Reading a nanobody interface, variant by variant

The target is a plasmid stabilization protein from Flavobacteriaceae: MEVVWGKKAENSYFKELERINNYHSQKEVENFKKLVDQIIYNLKTSVLEGKVSQKTKFNSFVISKQTTLYFDVNKEKSRLELLLFWQNKEDPSKLIEFLKEFE

The starting nanobody is: QVQLQESGGGLVQPGGSLRLSCAASGSTSSIFRMGWYRQAPGKQRELVAAIADDGNTYYADSVKGRFTISRDNAKNTVYLQMNSLKPEDTAVYYCTASDDDTFEQYWGQGTQVTVSS

Predicted starting complex, target first:
């Protein structure tokens, strides 16, 4: 299964890396990258094996207390589509507005 | 700084049940997510279930409706109740925990689950 990064997912991921680097050090940035890579790999593998149910338009996985990954699975094209790395403390109305753009 | 101790694996017949436990010790104050991965021979490691400290749960499609993850925050312990076991569930099950301050991921040594007649 192919992994596709949406533009907002890329931008929000980069912003989270910058935030971690400002609070912590490069070590924590590298740890976060490895965590995200493992999560994406498991999502990709589970979809390939039919193990992740995609019954809703929007799927999420909480990466940390600060960050939730929103994604979608396009079964017809065999793609895992990353939509947004959401900052959990931000206004929930912005989350709904962002996700409406994908539907 | 975090040690994970798994228990509860073993041999069980198809249709049977097992309950896995994993206790975290050491510097556990920042542990955010605990969960279970499994790895069958010749396959890559895969997520089975995860639970965050706020109660959000995630399950692989292959185990939904059969497995239940739960967490005792006071004991820093995660449980995986595995019902209606199938031969395809045969694997080494690894407990994991992730730290929200350092983003380190900790792994247990694994416990074997074997489902066969």
């Amino acid at each position: 299964m192919e992994v596709v990064w949406g533009k907002k997912a890329e931008n929000s991921y980069f912003k989270e890396l910058e935030r971690i680097n400002n609070y912590h050090s490069q070590k924590e940035v590298e740890n976060f990258k490895k965590l995200v890579d493992q999560i994406i790999y498991n999502l990709k593998t589970s979809v390939l094996e039919g193990k992740v149910s995609q019954k809703t338009k929007f799927n999420s996985f909480v990466i940390s207390k600060q960050t939730t990954l929103y994604f979608d699975v396009n079964k017809e094209k065999s793609r895992l589509e990353l939509l947004l790395f959401w900052q959990n403390k931000e206004d929930p109305s912005k989350l709904i507005e962002f996700l409406k753009e994908f539907e | 700084q975090v040690q994970l101790q798994e228990s509860g694996g073993g041999l069980v017949q198809p249709g049977g049940s097992l309950r896995l436990s994993c206790a975290a010790s050491g510097s556990t104050s920042s542990i955010f997510r605990m969960g279970w991965y499994r790895q069958a021979p010749g396959k890559q490691r895969e997520l089975v279930a995860a639970i965050a400290d706020d109660g959000n749960t995630y399950y692989a499609d292959s185990v939904k409706g059969r497995f239940t993850i739960s967490r005792d925050n006071a004991k820093n312990t995660v449980y995986l109740q595995m019902n209606s076991l199938k031969p395809e569930d045969t694997a080494v099950y690894y407990c994991t925990a992730s730290d929200d301050d350092t983003f380190e991921q900790y792994w247990g040594q694994g416990t074997q689950v074997t489902v066969s007649s």

The site spans the target's helical residues from Glu16 to Thr45 and the strands and loops at positions 46–51 and 61–65. Structures and outcomes are all computed, with each effect taken from a comparison of predicted interfaces rather than an experiment.

Numbering is sequential along each chain, not by an antibody scheme. Edited residues belong to the binder, and their contact partners to the target. The parent is the best design so far.

Problem. The first variant has valine in place of Ala52, leucine in place of Tyr58, threonine in place of Ser98 and tyrosine in place of Phe103. Ala52 and Ser98 have no steady contacts, Tyr58 touches target Phe61 and Val62, and Phe103 packs on Ile20, Asn31 and Phe32. Is predicted binding lower or higher?

Solution. Higher, so this becomes the parent. Leu58 keeps Phe61, Thr98 reaches Leu35, and Tyr103 adds Leu35, Ser64 and a hydrogen bond to Gln66. Fuller coverage of the hydrophobic helix surface may explain the gain, though no edit is isolated.

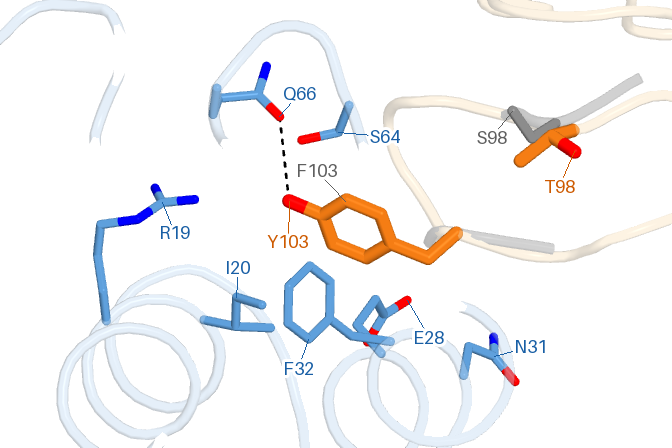
Tyr103 and Thr98 near target Ile20, Phe32 and Gln66, with old side chains gray, new ones orange and the target blue. Dashes in these pictures mark polar contacts in a single prediction; the discussion ignores those that don't recur across predictions.

Problem. Put lysine in place of Arg33, which hydrogen-bonds to the target backbone at Val62 and Ile63, and isoleucine in place of Leu58, which packs on Phe61. Does the variant retain, exceed or fall short of the parent's predicted binding?

Solution. It falls far short, with no reliable pose. Lysine keeps the charge but may not bridge backbone carbonyls as arginine can; isoleucine could also contribute.

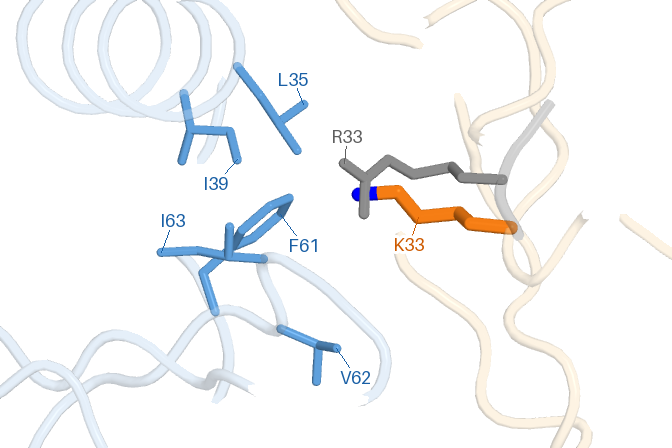
Lysine in place of Arg33, beside target Val62 and Ile63.

Problem. Take methionine in place of Phe32, tryptophan in place of Tyr59, serine in place of Thr98 and leucine in place of Tyr103. Phe32 rests on target Val62, Ser64 and Lys65, Tyr59 grazes Val47 and Leu48, and Thr98 and Tyr103 cover the helices. Does this help or harm predicted binding?

Solution. It harms. Trp59 gains Val47 and Glu49, but Met32 loses Lys65, Ser98 loses Leu35, and Leu103 keeps only Asn31 and Phe32. The thinner helix packing probably outweighs the gains.

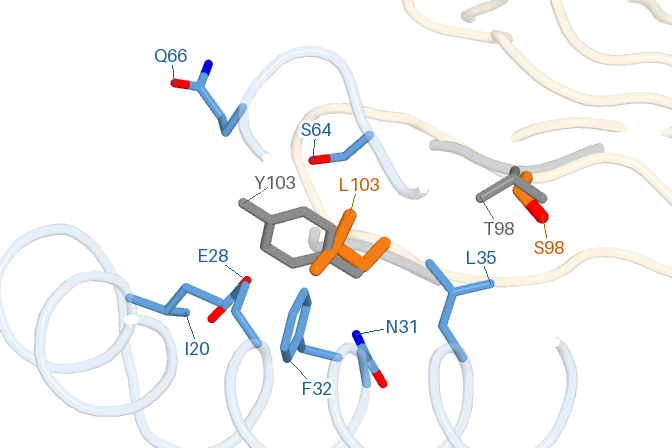
Leu103 and Ser98 near target Ile20, Phe32 and Leu35.

Problem. Try tyrosine in place of Phe32, asparagine in place of Leu58, glycine in place of Asp100 and serine in place of Tyr103. Asp100 hydrogen-bonds to target Gln66 and the Lys65 backbone; the others pack around Ser64, Phe61 and the helices, respectively. Is modelled binding lower or higher?

Solution. Much lower, and no convincing pose emerges. Stripping away both packing surface and hydrogen-bonding groups is the likely cause.

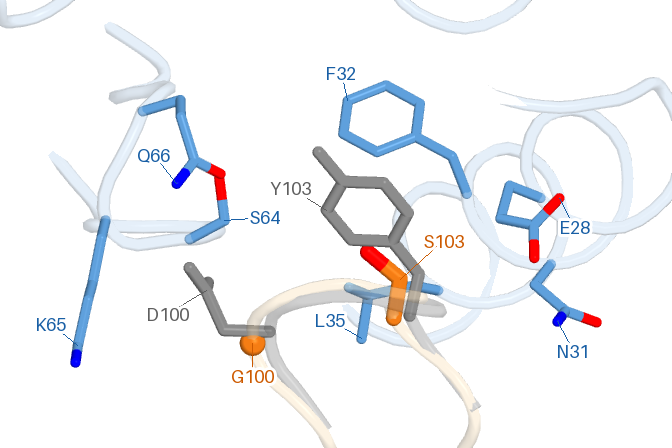
Ser103 and Gly100 laid onto the parent's pose, near target Phe32 and Lys65.

Problem. Consider leucine in place of Asn56, which has no steady partner, and valine in place of Asp100, bonded to target Lys65 and Gln66. Is the parent's expected binding retained, exceeded or missed?

Solution. Missed by far, without a dependable pose. Valine's side chain cannot hydrogen-bond, which may matter more than the edit at 56.

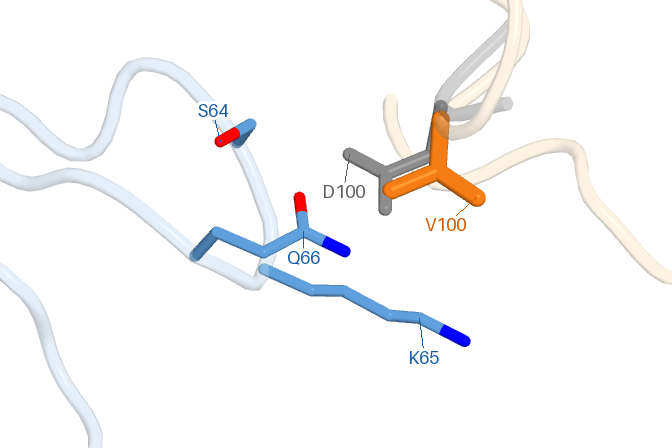
Valine in place of Asp100, beside target Lys65 and Gln66.

Problem. Put isoleucine in place of Phe32, which lies on target Val62, Ser64 and Lys65, and tyrosine in place of Asp101, which skims His24 and Glu28. Plainly, does the pair help or harm predicted binding?

Solution. It helps, and both edits carry forward. Ile32 keeps Ser64 and Lys65, Tyr101 packs on His24, and binder Arg33 and Val52 settle on Phe61, although binder Gln44 leaves Tyr41. Removing a negative charge near Glu28 may contribute.

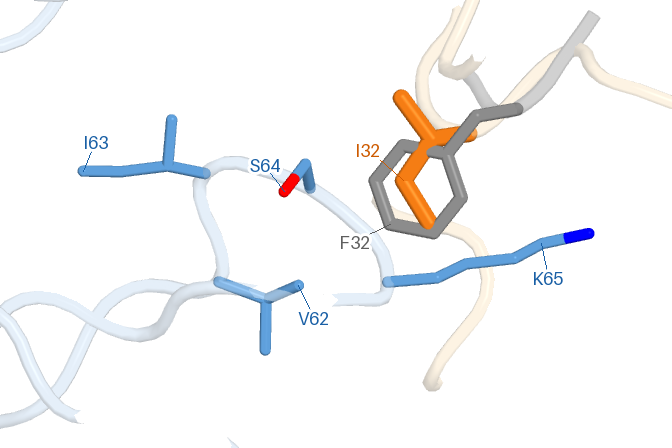
Isoleucine in place of Phe32, beside target Ser64 and Lys65.

Problem. Use leucine in place of Ile32, packed on target Ser64 and Lys65, and proline in place of Arg33, which holds Phe61, Val62 and Ile63. Is computed binding lower or higher?

Solution. Lower. Neither new residue makes steady contact. Proline cannot donate hydrogen bonds and may also reshape CDR1.

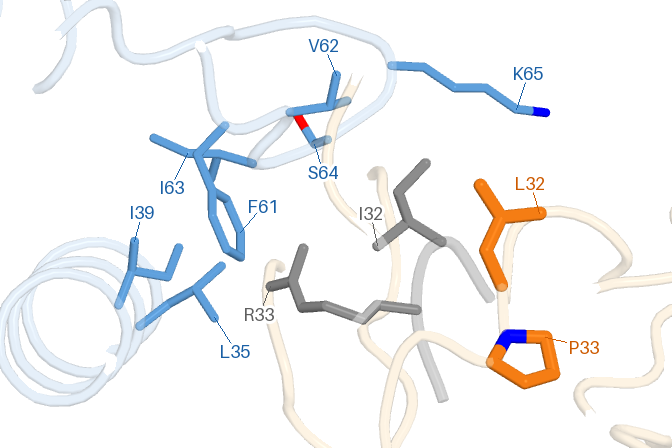
Pro33 and Leu32 near target Phe61 to Lys65.

Problem. Take arginine in place of Asp53, which brushes target Lys65, and serine in place of Tyr103, which covers Ile20, Glu28, Asn31, Phe32 and Leu35. Does predicted binding match, exceed or fall short of the parent's?

Solution. It falls far short. The binder docks differently, with neither residue engaged. Losing the ring probably removes an anchor, and arginine may repel Lys65.

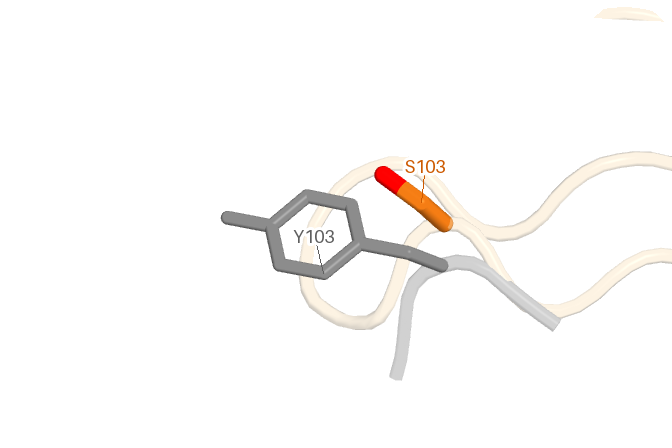
Serine in place of Tyr103, with the parent laid onto the variant's pose and no target residue close enough to draw.

Problem. Try valine in place of Arg33, bonded to target Val62 and Ile63, and valine in place of Thr57, whose backbone pairs with Glu49. Does this help or harm modelled binding?

Solution. It harms greatly. Val57 keeps the pairing and packs on Glu49, while Val33 hardly reaches Val62, so the missing arginine is the likelier cause.

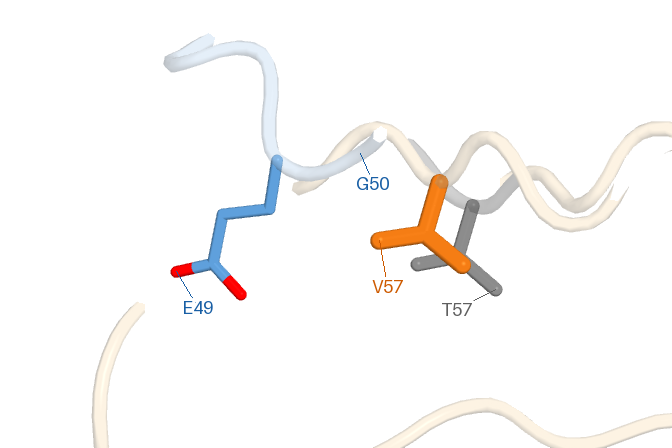
Valine in place of Thr57, beside target Glu49 and Gly50.

Problem. This variant has serine in place of Ile32, phenylalanine in place of Thr57, tryptophan in place of Asp100 and methionine in place of Tyr101. Ile32 and Asp100 touch target Ser64 and Lys65, Thr57 pairs with Glu49, and Tyr101 meets His24. Is predicted binding lower or higher?

Solution. Much lower. With no trustworthy pose, contacts cannot settle why, though tryptophan may crowd the Lys65 loop.

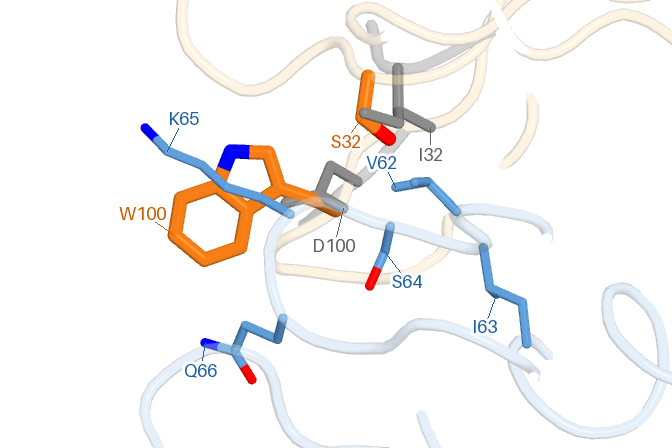
Trp100 and Ser32 near target Ser64 and Lys65.

Problem. Put lysine in place of Tyr59, which pairs with the target's Val47 backbone and packs on Glu49, and asparagine in place of Asp100, which touches Ser64 and Lys65. Does the variant retain, exceed or fall short of the parent's expected binding?

Solution. It exceeds it and becomes the parent. Lys59 keeps the pairing and forms a salt bridge with Glu49, a plausible source of the gain. Asn100 preserves the Lys65 backbone bond, suggesting that this position needs no charge.

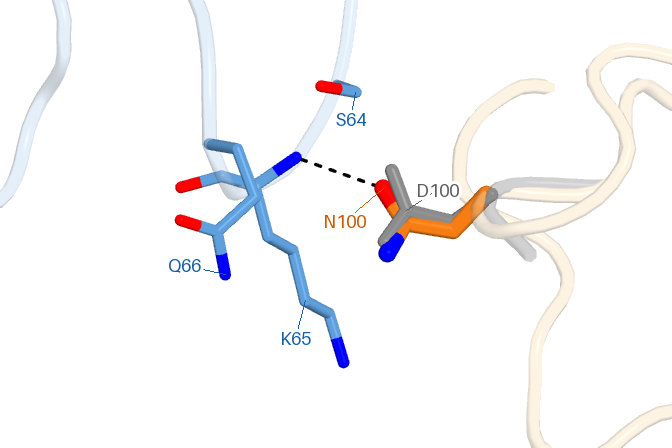
Asparagine in place of Asp100, near target Ser64, Lys65 and Gln66.

Problem. Take tryptophan in place of Arg33, isoleucine in place of Leu58, tyrosine in place of Glu104 and asparagine in place of Gln105. Arg33 holds the target's Phe61 strand, Leu58 packs on Leu43, Ser46, Leu48 and Phe61, Glu104 grazes Asn31, and Gln105 hydrogen-bonds to Gln38. Do they help or harm predicted binding?

Solution. They harm greatly. Trp33 only brushes Ile63, Ile58 keeps just Phe61, Tyr104 adds nothing, and the shorter Asn105 loses its bond. Several losses probably add up.

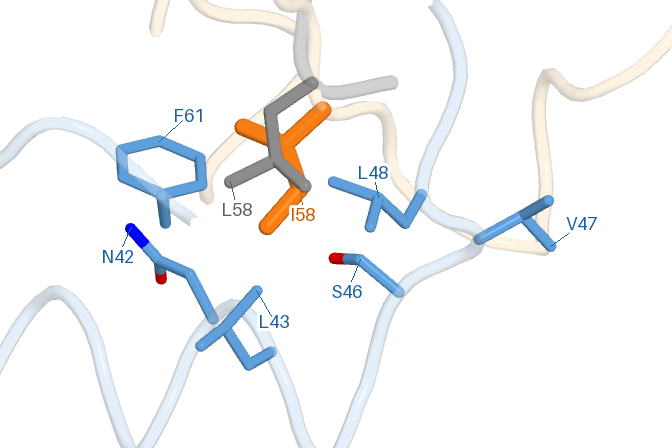
Isoleucine in place of Leu58, near target Leu43, Leu48 and Phe61.

Problem. Consider leucine in place of Arg33, which touches target Phe61 and bonds to Val62 and Ile63, and asparagine in place of Thr57, paired with Glu49. Is computed binding lower or higher?

Solution. Much lower. Asn57 stays paired and Leu33 still packs on Phe61, but the bonds to Val62 and Ile63 vanish. Packing alone apparently cannot replace them.

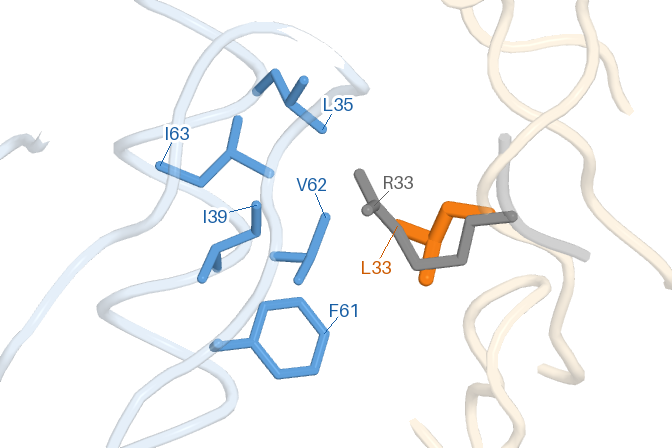
Leucine in place of Arg33, beside target Phe61, Val62 and Ile63.

Problem. Use glycine in place of Val52, packed on target Phe61 and Val62, and tyrosine in place of Lys59, salt-bridged to Glu49. Is the parent's predicted binding retained, exceeded or missed?

Solution. Missed by far, with no credible pose. Earlier parents tolerate Tyr59, so suspicion falls on glycine, which removes packing and may loosen CDR2.

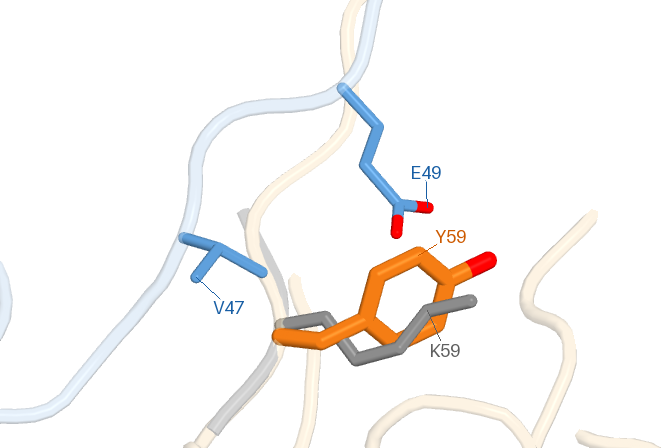
Tyr59 laid onto the parent's pose, near target Val47 and Glu49.

Problem. Try arginine in place of Asp54, which skims target Val62, and arginine in place of Tyr103, which packs on the helices and hydrogen-bonds to Arg19. Does this help or harm expected binding?

Solution. It harms greatly. The binder shifts, putting Arg54 on target Asn11 and Arg103 against Trp5 and Glu10. A positive charge probably suits neither the hydrophobic patch nor neighbouring Arg19.

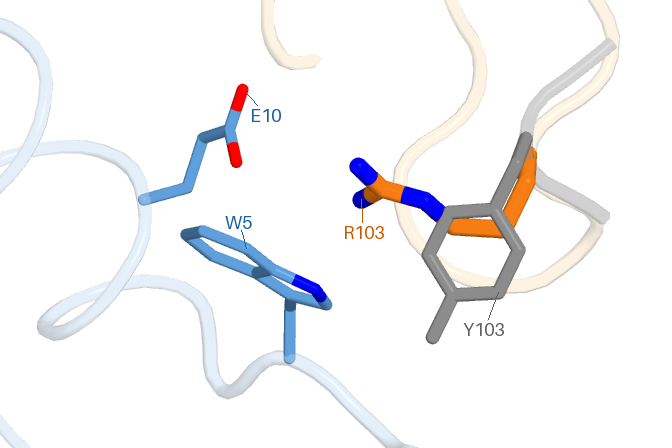
Arg103 near target Trp5 and Glu10, with the parent laid onto the variant's pose.

Problem. Put tyrosine in place of Leu58, nestled among target Leu43, Ser46, Leu48 and Phe61, and tyrosine in place of Lys59, bonded to Val47 and Glu49. Is modelled binding lower or higher?

Solution. Lower. Tyr58 touches Gly50, Phe61 and the Val62 backbone, Tyr59 loses both bonds, and binder Thr57 unpairs from Glu49. Since Tyr59 can pair with Val47 alongside Leu58, the larger ring at 58 may displace CDR2.

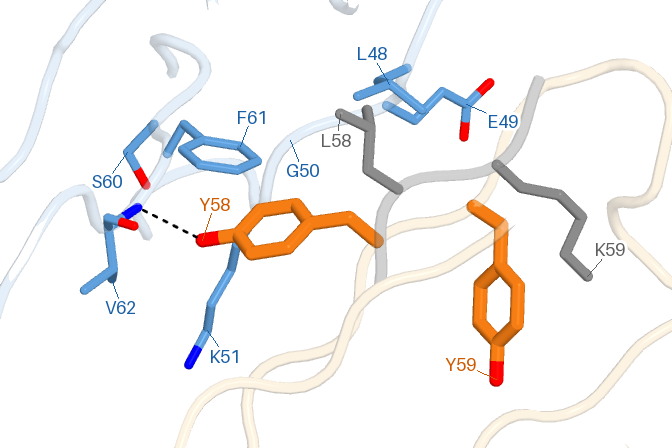
Tyr58 and Tyr59 near target Leu48, Glu49 and Phe61.

Problem. Take isoleucine in place of Asn56, which touches target Gly50 and hydrogen-bonds to the Lys51 backbone, and aspartate in place of Tyr101, now only grazing His24 and Glu28. Does predicted binding match, exceed or fall short of the parent's?

Solution. It falls short. Ile56 packs on target Lys51 and Val52 without the hydrogen bond, and Asp101 remains marginal. The lost bond or the charge near Glu28 could be responsible.

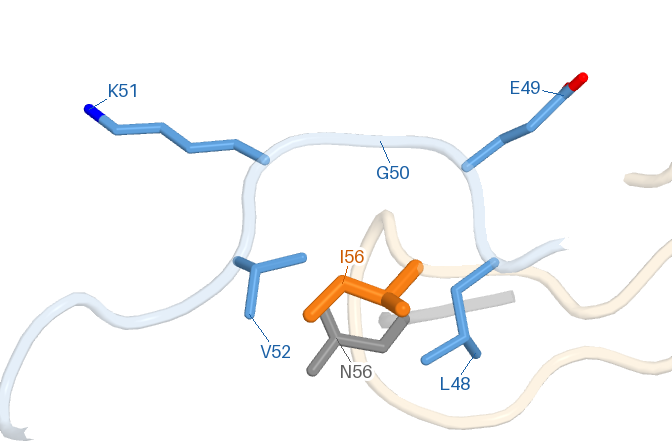
Isoleucine in place of Asn56, near target Gly50, Lys51 and Val52.

The best design overall carries Ile32, Val52, Leu58, Lys59, Thr98, Asn100, Tyr101 and Tyr103. It has a confidently modelled interface and is predicted to bind far better than the start: QVQLQESGGGLVQPGGSLRLSCAASGSTSSIIRMGWYRQAPGKQRELVAAIVDDGNTLKADSVKGRFTISRDNAKNTVYLQMNSLKPEDTAVYYCTATDNYTYEQYWGQGTQVTVSS

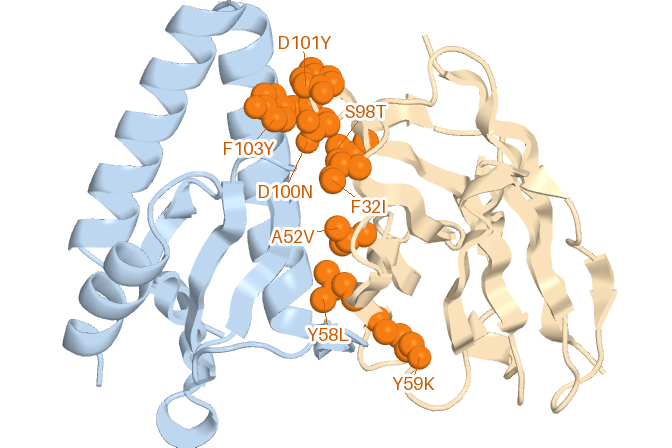
The final complex, with the target pale blue, the binder pale orange and side chains that differ from the start as orange spheres.

Because edits always arrive in groups, preferences at single positions are inferences. The predictions favor two main anchors: binder Arg33, hydrogen-bonded to the target backbone at Val62 and Ile63, and an aromatic ring at binder 103 over target Ile20, Phe32 and Leu35, supported by Thr98. Every variant that replaces the arginine or the ring fares worse.

They also favor compact hydrophobic side chains, with binder Val52 and Leu58 around target Phe61 and Ile32 against Ser64 and Lys65. Binder positions 57 and 59 pair with the target's strand through their backbones, and lysine at 59 complements Glu49. Small polar side chains at binder 56 and 100 suit the exposed backbone of target Lys51 and Lys65.

The predictions argue against hydrophobic replacements for those hydrogen-bonding side chains, glycine at 52, a bulky ring at 58, and a small or charged residue at 103.